# Reading a Nanobody Interface, One Variant at a Time

The surface to be covered is a patch of strands and loops: a greasy strip of small side chains, with charged residues of both signs around it. It belongs to an SAF domain-containing protein from Actinomycetota. The binder is a nanobody. Its structures here are modelled, and every verdict on binding is a prediction resting on a computed interface score, not a measurement.

Target sequence: MGAALLYANLSGAASVIMIKHTVYRDQVISADDLAITSLAAPPGVETVPSERLGDIVGKTALTDLGAGGLLSPQAYGDPVVADGVVRVGLRLEPGRLPNSPLLPGTRIQLVPVAREGTAAPTGASVAAVTASLPQQQTDGSTLIDVTVATDAGERVAQLAAAGQLSIIRLPQAPR

Starting binder, the first parent sequence: EVQLVESGGGVVQPGGSLRLSCVASRIILGDRIVAWYRQTPGNQRDWLATITWALLPSYADSVKGRFTVSRDNAKNTVYLQMNSLRPEDTALYYCRDRNSNYWGQGTLVTVSS

Backbone model:
Amino acid sequence: MGAALLYANLSGAASVIMIKHTVYRDQVISADDLAITSLAAPPGVETVPSERLGDIVGKTALTDLGAGGLLSPQAYGDPVVADGVVRVGLRLEPGRLPNSPLLPGTRIQLVPVAREGTAAPTGASVAAVTASLPQQQTDGSTLIDVTVATDAGERVAQLAAAGQLSIIRLPQAPR
Amino acid sequence: EVQLVESGGGVVQPGGSLRLSCVASRIILGDRIVAWYRQTPGNQRDWLATITWALLPSYADSVKGRFTVSRDNAKNTVYLQMNSLRPEDTALYYCRDRNSNYWGQGTLVTVSS
């Protein structure tokens, strides 16, 4: 046992954190997403020591974390509300979002739609990013948070309250 | 420790243009939310523009129509194109990703007749 430990130290191996399951940007990192591995990192490759595991769980991915990769110190942190965007809570009627999964950080478009007995809404569709998982309610409605540009926030909230929004899931930008 | 370096400032006449650059090491800016700010002496930093990976850029009212934020992922660079510059645009300009705890040195823009 002692000789094996000395041999590993001479080889330069360190206990570092790797990504076990892909974590997309803006998602919270769980313990199940991470693994500990032993490796001698090449020069210039930044790693996070396994001792930091407790500091990482519960942090936000600041970039996409691909399964099989090593965690870098710059890739996680506390979420900060960015200037120039706002988070808007939506309550959507049944049928106003796709059945396919909408993970947080998904590119979507908020499309104004007419509702029975009301005038067709004016204005263009709004680019948005999901900010929470959809939560279906007992009345059949779905709660979801989205991030939009600040100047679109009030209009999006008004359209959602009027029952005049639908969500289109967009092709995701290459990650 | 994320490091963003601002450059491209200088002296320009009113009505002129400048393009500021924000270059990063150790992170990929295309995956980040990056914002531009400016500061005059004795005042708080003012937000100007934000670019994300998914949304159209957003702008403060004071610069909308005159400034354009963009990125070049091949060069890992975010730009602020400033047109129709006015004397009140004179300031020290900064870029920041959303999780930076520190401000860089900034790049000075002076607009004078």

Residues are numbered sequentially along each chain, not by an antibody scheme. In the starting model, binder CDR2 covers the target's greasy strip, with L55 against A127, A128, V129, T147 and V148. Binder CDR1 reaches target R25, L62, T63 and Q74. Binder CDR3 places R98 by target D26 and N99 by target L62 and D78. Framework residues Y37 and W47 meet target D83, and K64 pairs with target D151.

Each variant below is compared with the current parent sequence. Try answering each question before reading on.

## R to N at position 26, T to H at position 50, N to L at position 99

Does this triple variant represent an improvement in binding to the target?

Prediction: No, a large regression; the parent sequence stays. In the parent, R26 (CDR1) pairs with target E46, while the side chains of T50 (CDR2) and N99 (CDR3) hydrogen-bond to the backbone of target D83 and D78. The variant gives no reliable model, so its new contacts can't be read. One likely factor is that L at 99 cannot hydrogen-bond through its side chain, but the three mutations aren't separated.

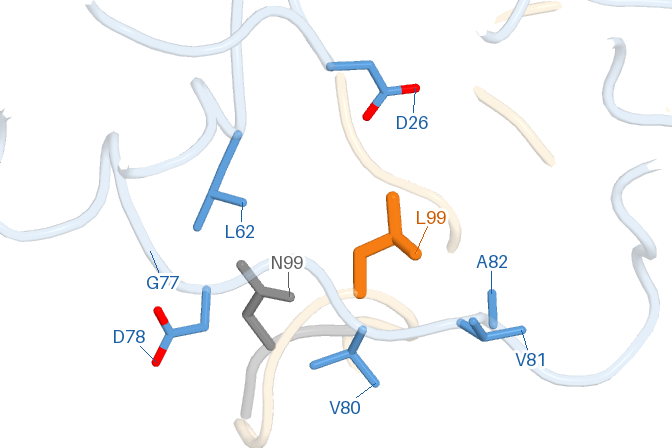
N to L at position 99, laid onto the earlier pose, near target L62, D78 and A82: old side chain gray, new one orange, target residues blue. Throughout, dashed lines are the polar contacts of just the one model drawn; the description keeps to bonds found in a majority of the models.

## D to L at position 31

Any binding benefit from D to L at position 31, in CDR1?

Prediction: None. It's a serious liability, and the parent sequence stays. D31 forms a salt bridge with target R25 and a hydrogen bond to target T63. The variant has no dependable pose, but this mutation stands alone, so the decline belongs to it. Probably the uncharged L is a poor partner for R25.

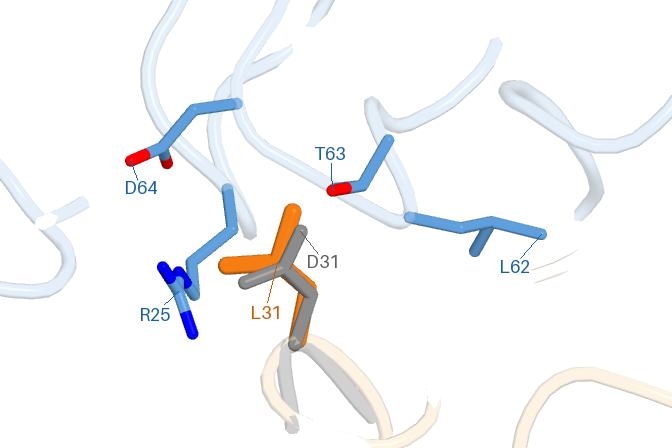
D to L at position 31, laid onto the earlier pose, near target R25, L62 and T63.

## S to V at position 58

Would S to V at position 58, in CDR2, make the binder better?

Prediction: Probably, yes, by a clear margin. S58 touches target G84 and hydrogen-bonds to its backbone. V58 gives up that bond but rests against G84, V85 and A149. The likely reason is that a greasy side chain suits these small, nonpolar neighbors. Elsewhere, D31 loses its salt bridge with R25 but keeps its bond to T63. V58 is carried forward in the new parent sequence.

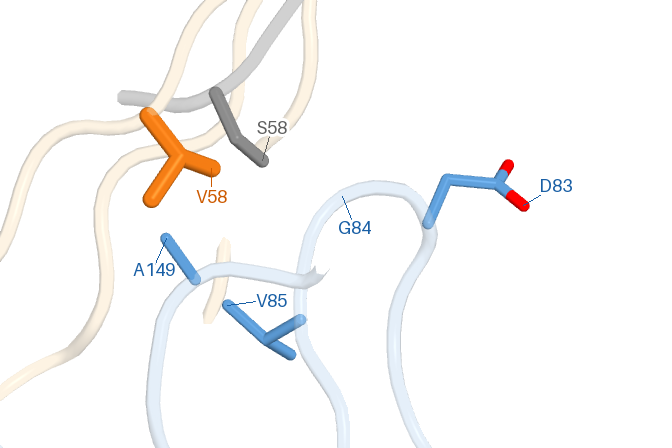
S to V at position 58, with target D83, G84, V85 and A149.

## T to A at position 52, R to Q at position 98

True or false: relative to the parent sequence, this double variant would favor binding to the target.

Prediction: False; it would disfavor binding, and the parent sequence stays. R98 (CDR3) forms a salt bridge with target D26, hydrogen-bonds to the backbone of V80 and lies against V80 and A82. Q98 only grazes V81. T52 (CDR2) has slight contact with V129, and A52 has none that lasts. Losing the positive charge opposite D26 may matter most, though the pair was tested together.

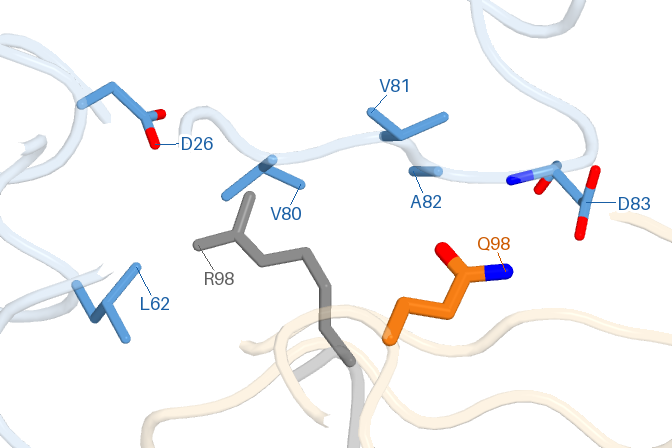
R to Q at position 98, with target D26, V80, V81 and A82.

## D to L at position 31, L to M at position 56

Is it correct to say that this double variant outperforms the parent sequence in binding the target?

Prediction: Incorrect; it underperforms, and the parent sequence stays. L31 loses the hydrogen bond to target T63 and makes only glancing contact with R25, L62 and T63. In CDR2, L56 sits against A127 and V129, while M56 keeps only A127. The lost polar contact at 31 is a plausible cause, but M56 may share the blame.

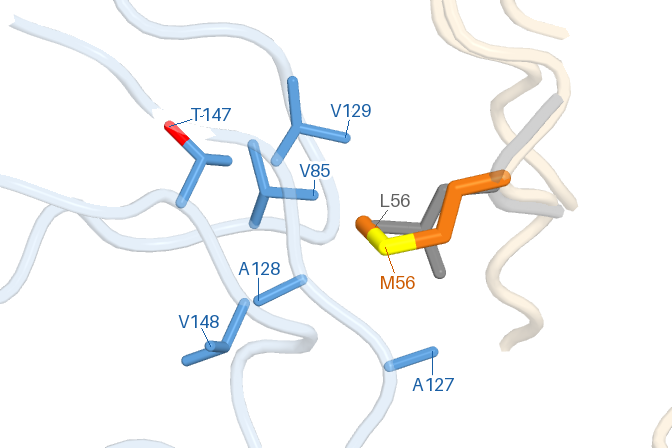
L to M at position 56, with target A127, A128, V129 and T147.

## L to V at position 56, V to H at position 58, R to V at position 98

If we introduced these three mutations, should we expect the binder to improve?

Prediction: No, expect a steep decline; the parent sequence stays. The parent has L56 on target A127 and V129, V58 on G84, V85 and A149, and R98 paired with D26. No trustworthy pose emerges for the variant. Polar H at 58 probably suits its nonpolar surroundings less well than V, but the mutations can't be told apart.

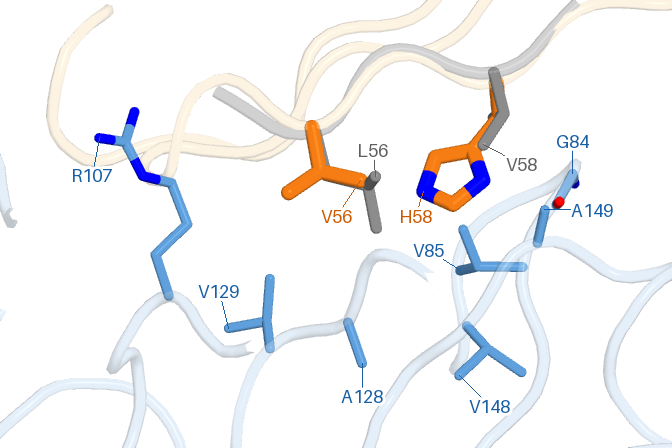
L to V at position 56 and V to H at position 58, laid onto the earlier pose, near target V85, V129 and A149.

## I to T at position 33, L to I at position 55, R to T at position 98

Does this triple variant represent an improvement in binding to the target?

Prediction: No; binding is neither better nor worse, and the parent sequence stays. T98 loses the salt bridge with target D26 and the bond to V80, keeping only A82. T33 (CDR1) and I55 (CDR2) touch the target as lightly as the residues they replace. Meanwhile W53 gains a hydrogen bond to D26, and L56 reaches T147. Perhaps these gains offset the losses.

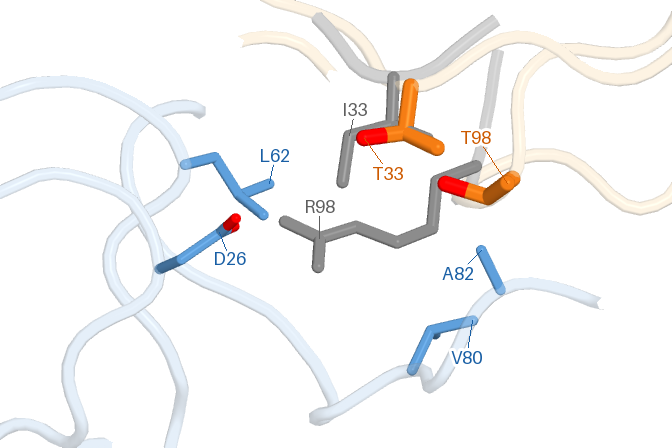
I to T at position 33 and R to T at position 98, with target D26, V80 and A82.

## G to S at position 30, L to Y at position 55

Any binding benefit from this pair of mutations?

Prediction: Yes, a clear predicted benefit. By now L55 only skims target R107. Y55 lies against A173, and its backbone hydrogen-bonds to R107. S30 (CDR1) comes lightly near R25, where G30 had no steady contact, and D31 regains its salt bridge with R25. The larger aromatic ring at 55 probably helps, though S30 may contribute. Both mutations join the parent sequence.

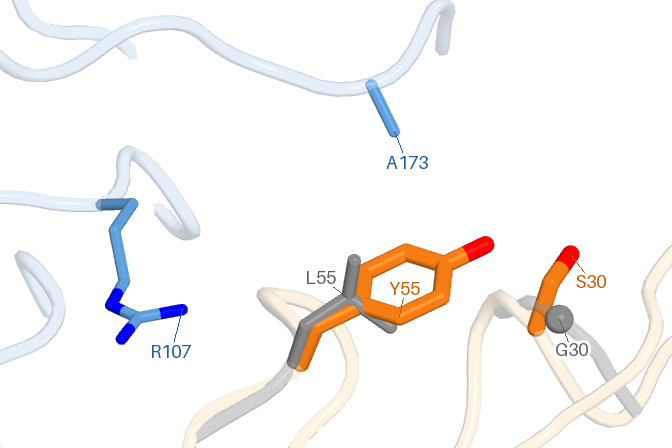
G to S at position 30 and L to Y at position 55, with target R107 and A173.

## D to W at position 31

Would D to W at position 31 make the binder better?

Prediction: Probably not; it looks worse, and the parent sequence stays. W31 spreads over target L62, T63, Q74 and A75, but the salt bridge with R25 is gone. V2 and I27 also leave Q74, and A54 leaves R107. This mutation is tested alone; the likely lesson is that added bulk doesn't replace the negative charge.

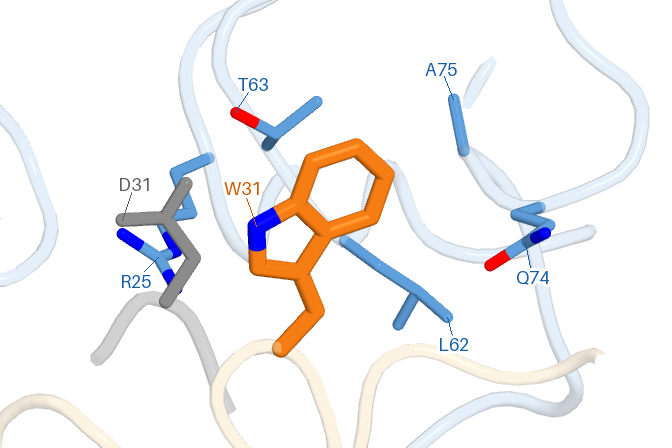
D to W at position 31, with target R25, L62, T63, Q74 and A75.

## D to H at position 31, T to R at position 50, N to V at position 99

True or false: relative to the parent sequence, this triple variant would favor binding to the target.

Prediction: False; it would strongly disfavor binding, and the parent sequence stays. At stake are D31's salt bridge with target R25 and the side-chain bonds from T50 and N99 to the backbone of D83 and D78. The variant yields no reliable pose. V99 cannot hydrogen-bond through its side chain, a possible factor among three.

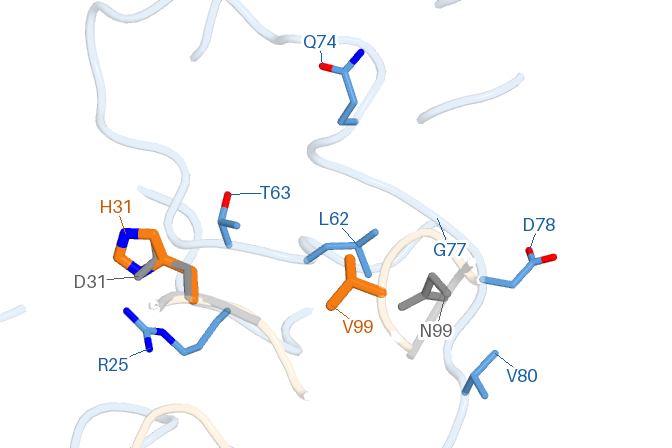
D to H at position 31 and N to V at position 99, laid onto the earlier pose, near target R25, T63 and D78.

## W to D at position 53, A to E at position 54, Y to H at position 55

Is it correct to say that this triple variant, all in CDR2, outperforms the parent sequence in binding the target?

Prediction: Incorrect; it underperforms badly, and the parent sequence stays. D53 and E54 both form salt bridges with target R25. But D53 loses W53's contact with D26 and G105, and H55 loses A173 and the backbone bond to R107. Apparently the new charge pairs don't repay the lost aromatic contact.

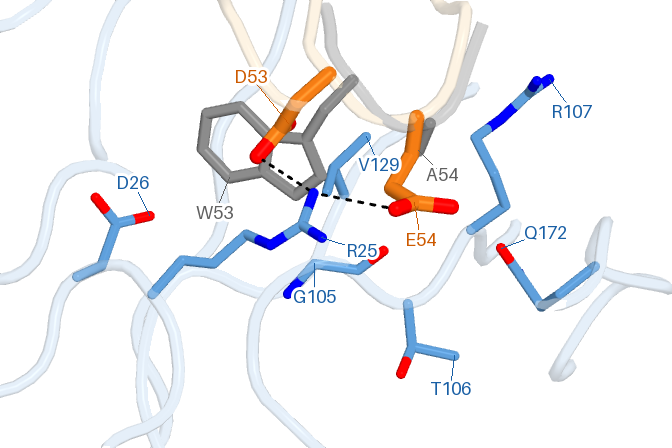
W to D at position 53 and A to E at position 54, with target R25, D26, G105 and R107.

## T to I at position 52, A to D at position 54, Y to W at position 55

If we introduced these three CDR2 mutations, should we expect the binder to improve?

Prediction: Yes, a clear improvement expected. I52 now rests on target V85. D54 trades A54's contacts with R107 and V129 for a salt bridge with R107. W55 covers R107, A127, V129 and L170, giving up A173. D31 again loses its salt bridge with R25. Broader nonpolar contact and a matched charge plausibly explain the gain, with credit shared. All three mutations enter the parent sequence.

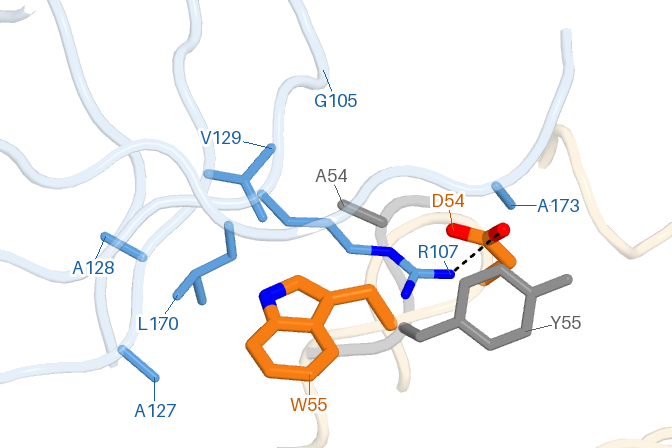
A to D at position 54 and Y to W at position 55, with target R107, A127, V129 and L170.

## I to M at position 27, I to A at position 33, N to R at position 99

Does this triple variant represent an improvement in binding to the target?

Prediction: No, a large regression; the parent sequence stays. R99 gains a salt bridge with target D26 and still touches L62, but loses N99's bond to the backbone of D78. M27 has no steady contact, as before, and A33 meets A82 only lightly, as I33 did. The contacts don't fully explain so large a drop.

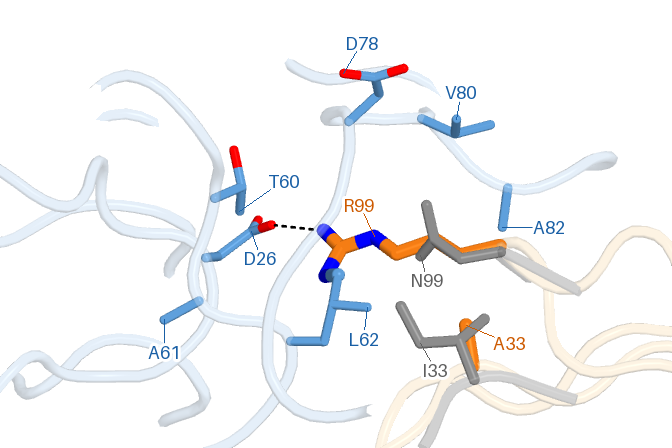
I to A at position 33 and N to R at position 99, with target D26, L62, D78 and A82.

## R to K at position 32, N to D at position 99

Any binding benefit from this pair of mutations?

Prediction: None. It's a severe liability, and the parent sequence stays. In CDR1, R32's side chain bonds to the backbone of target Q74; K32's bonds to that of L62 instead. D99 stays against L62 but loses the bond to D78, and R98 loses its bond to V80. D99 may also suffer from bringing negative charge near D78.

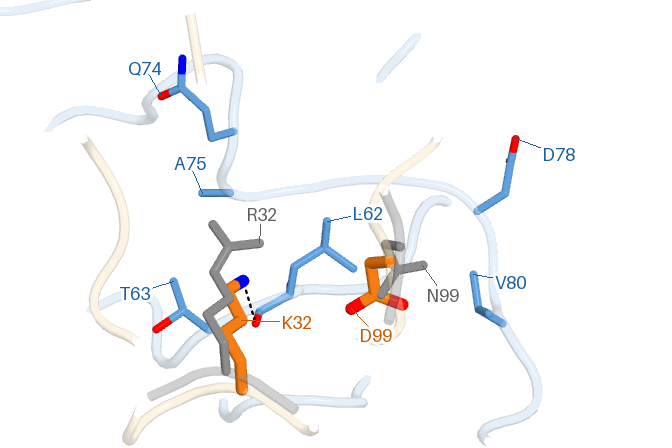
R to K at position 32 and N to D at position 99, with target L62, Q74, D78 and V80.

## R to N at position 32, W to E at position 53, W to Q at position 55

Would this triple variant make the binder better?

Prediction: Probably not; it looks far worse, and the parent sequence stays. E53 gains a salt bridge with target R25 but leaves D26. Q55 has no steady contact, abandoning R107, A127, V129 and L170. N32 just brushes R25 and loses the bond to Q74. Loss of two aromatic side chains is the likeliest cause, though N32 may add to it.

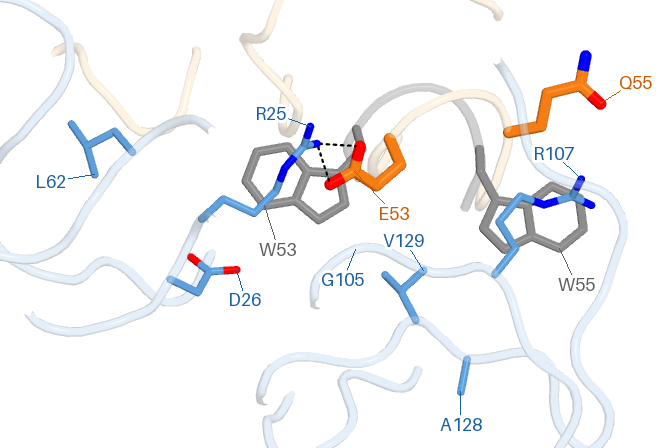
W to E at position 53 and W to Q at position 55, with target R25, D26, R107 and V129.

## I to Y at position 52, L to G at position 56

True or false: relative to the parent sequence, this double variant would favor binding to the target.

Prediction: False; it would strongly disfavor binding, and the parent sequence stays. I52 rests on target V85, and L56 on A127, A128 and V129. The variant has no dependable pose. G56 has no side chain to cover that greasy strip, a probable factor, but Y52 isn't tested separately.

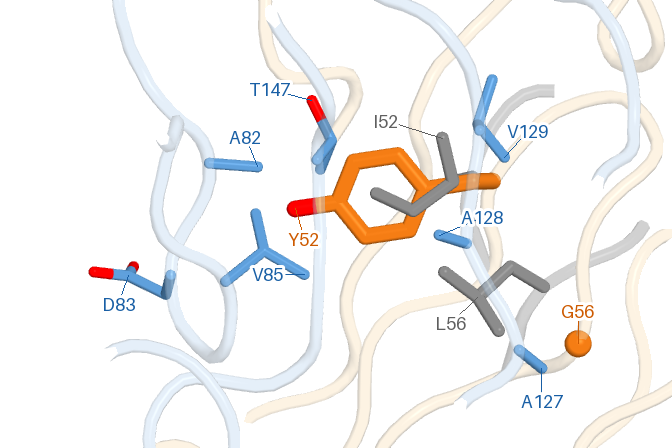
I to Y at position 52 and L to G at position 56, laid onto the earlier pose, near target V85, A127, A128 and V129.

## The overall best

The best design is the last parent sequence, carrying S30, I52, D54, W55 and V58. It is predicted to bind far better than the starting binder.

Final binder: EVQLVESGGGVVQPGGSLRLSCVASRIILSDRIVAWYRQTPGNQRDWLATIIWDWLPVYADSVKGRFTVSRDNAKNTVYLQMNSLRPEDTALYYCRDRNSNYWGQGTLVTVSS

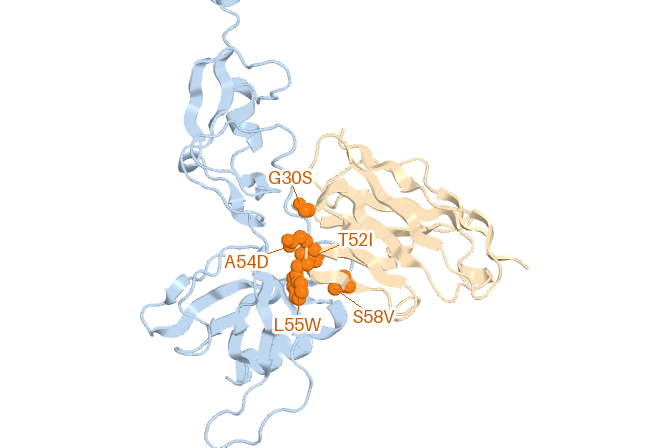
The whole final complex, target pale blue and binder pale orange, with side chains that differ from the start as orange spheres.

## What this target wants from a binder

The predictions favor a greasy, well-filled CDR2. V at 58 has the firmest support, since it was tested alone against target G84, V85 and A149. I at 52 and L at 56 suit the nonpolar strip, though their replacements were always tested in company. At 55, large aromatics appear in both improved groups, while H and Q appear in strongly declining ones. W at 53 also looks worth keeping: D and E each gained a salt bridge with target R25, yet their groups fell sharply.

Charge should match its surroundings. D at 31 is well supported, because L and W each did worse alone. Its salt bridge with R25 comes and goes, however, and the final model keeps only the bond to T63. D at 54 pairs with target R107 within a successful group. R at 98 pairs with target D26, but the evidence is mixed: groups replacing it declined or, once, held level.

Polar anchors deserve caution. Groups changing T50, R32 or N99 all declined sharply, so the predictions favor keeping these side chains and their bonds to the target's backbone, although none was tested alone. Avoid trading broad contact for a lone new charge pair, and avoid like charges: binder D61 still sits close to target D151, an untested spot to examine next.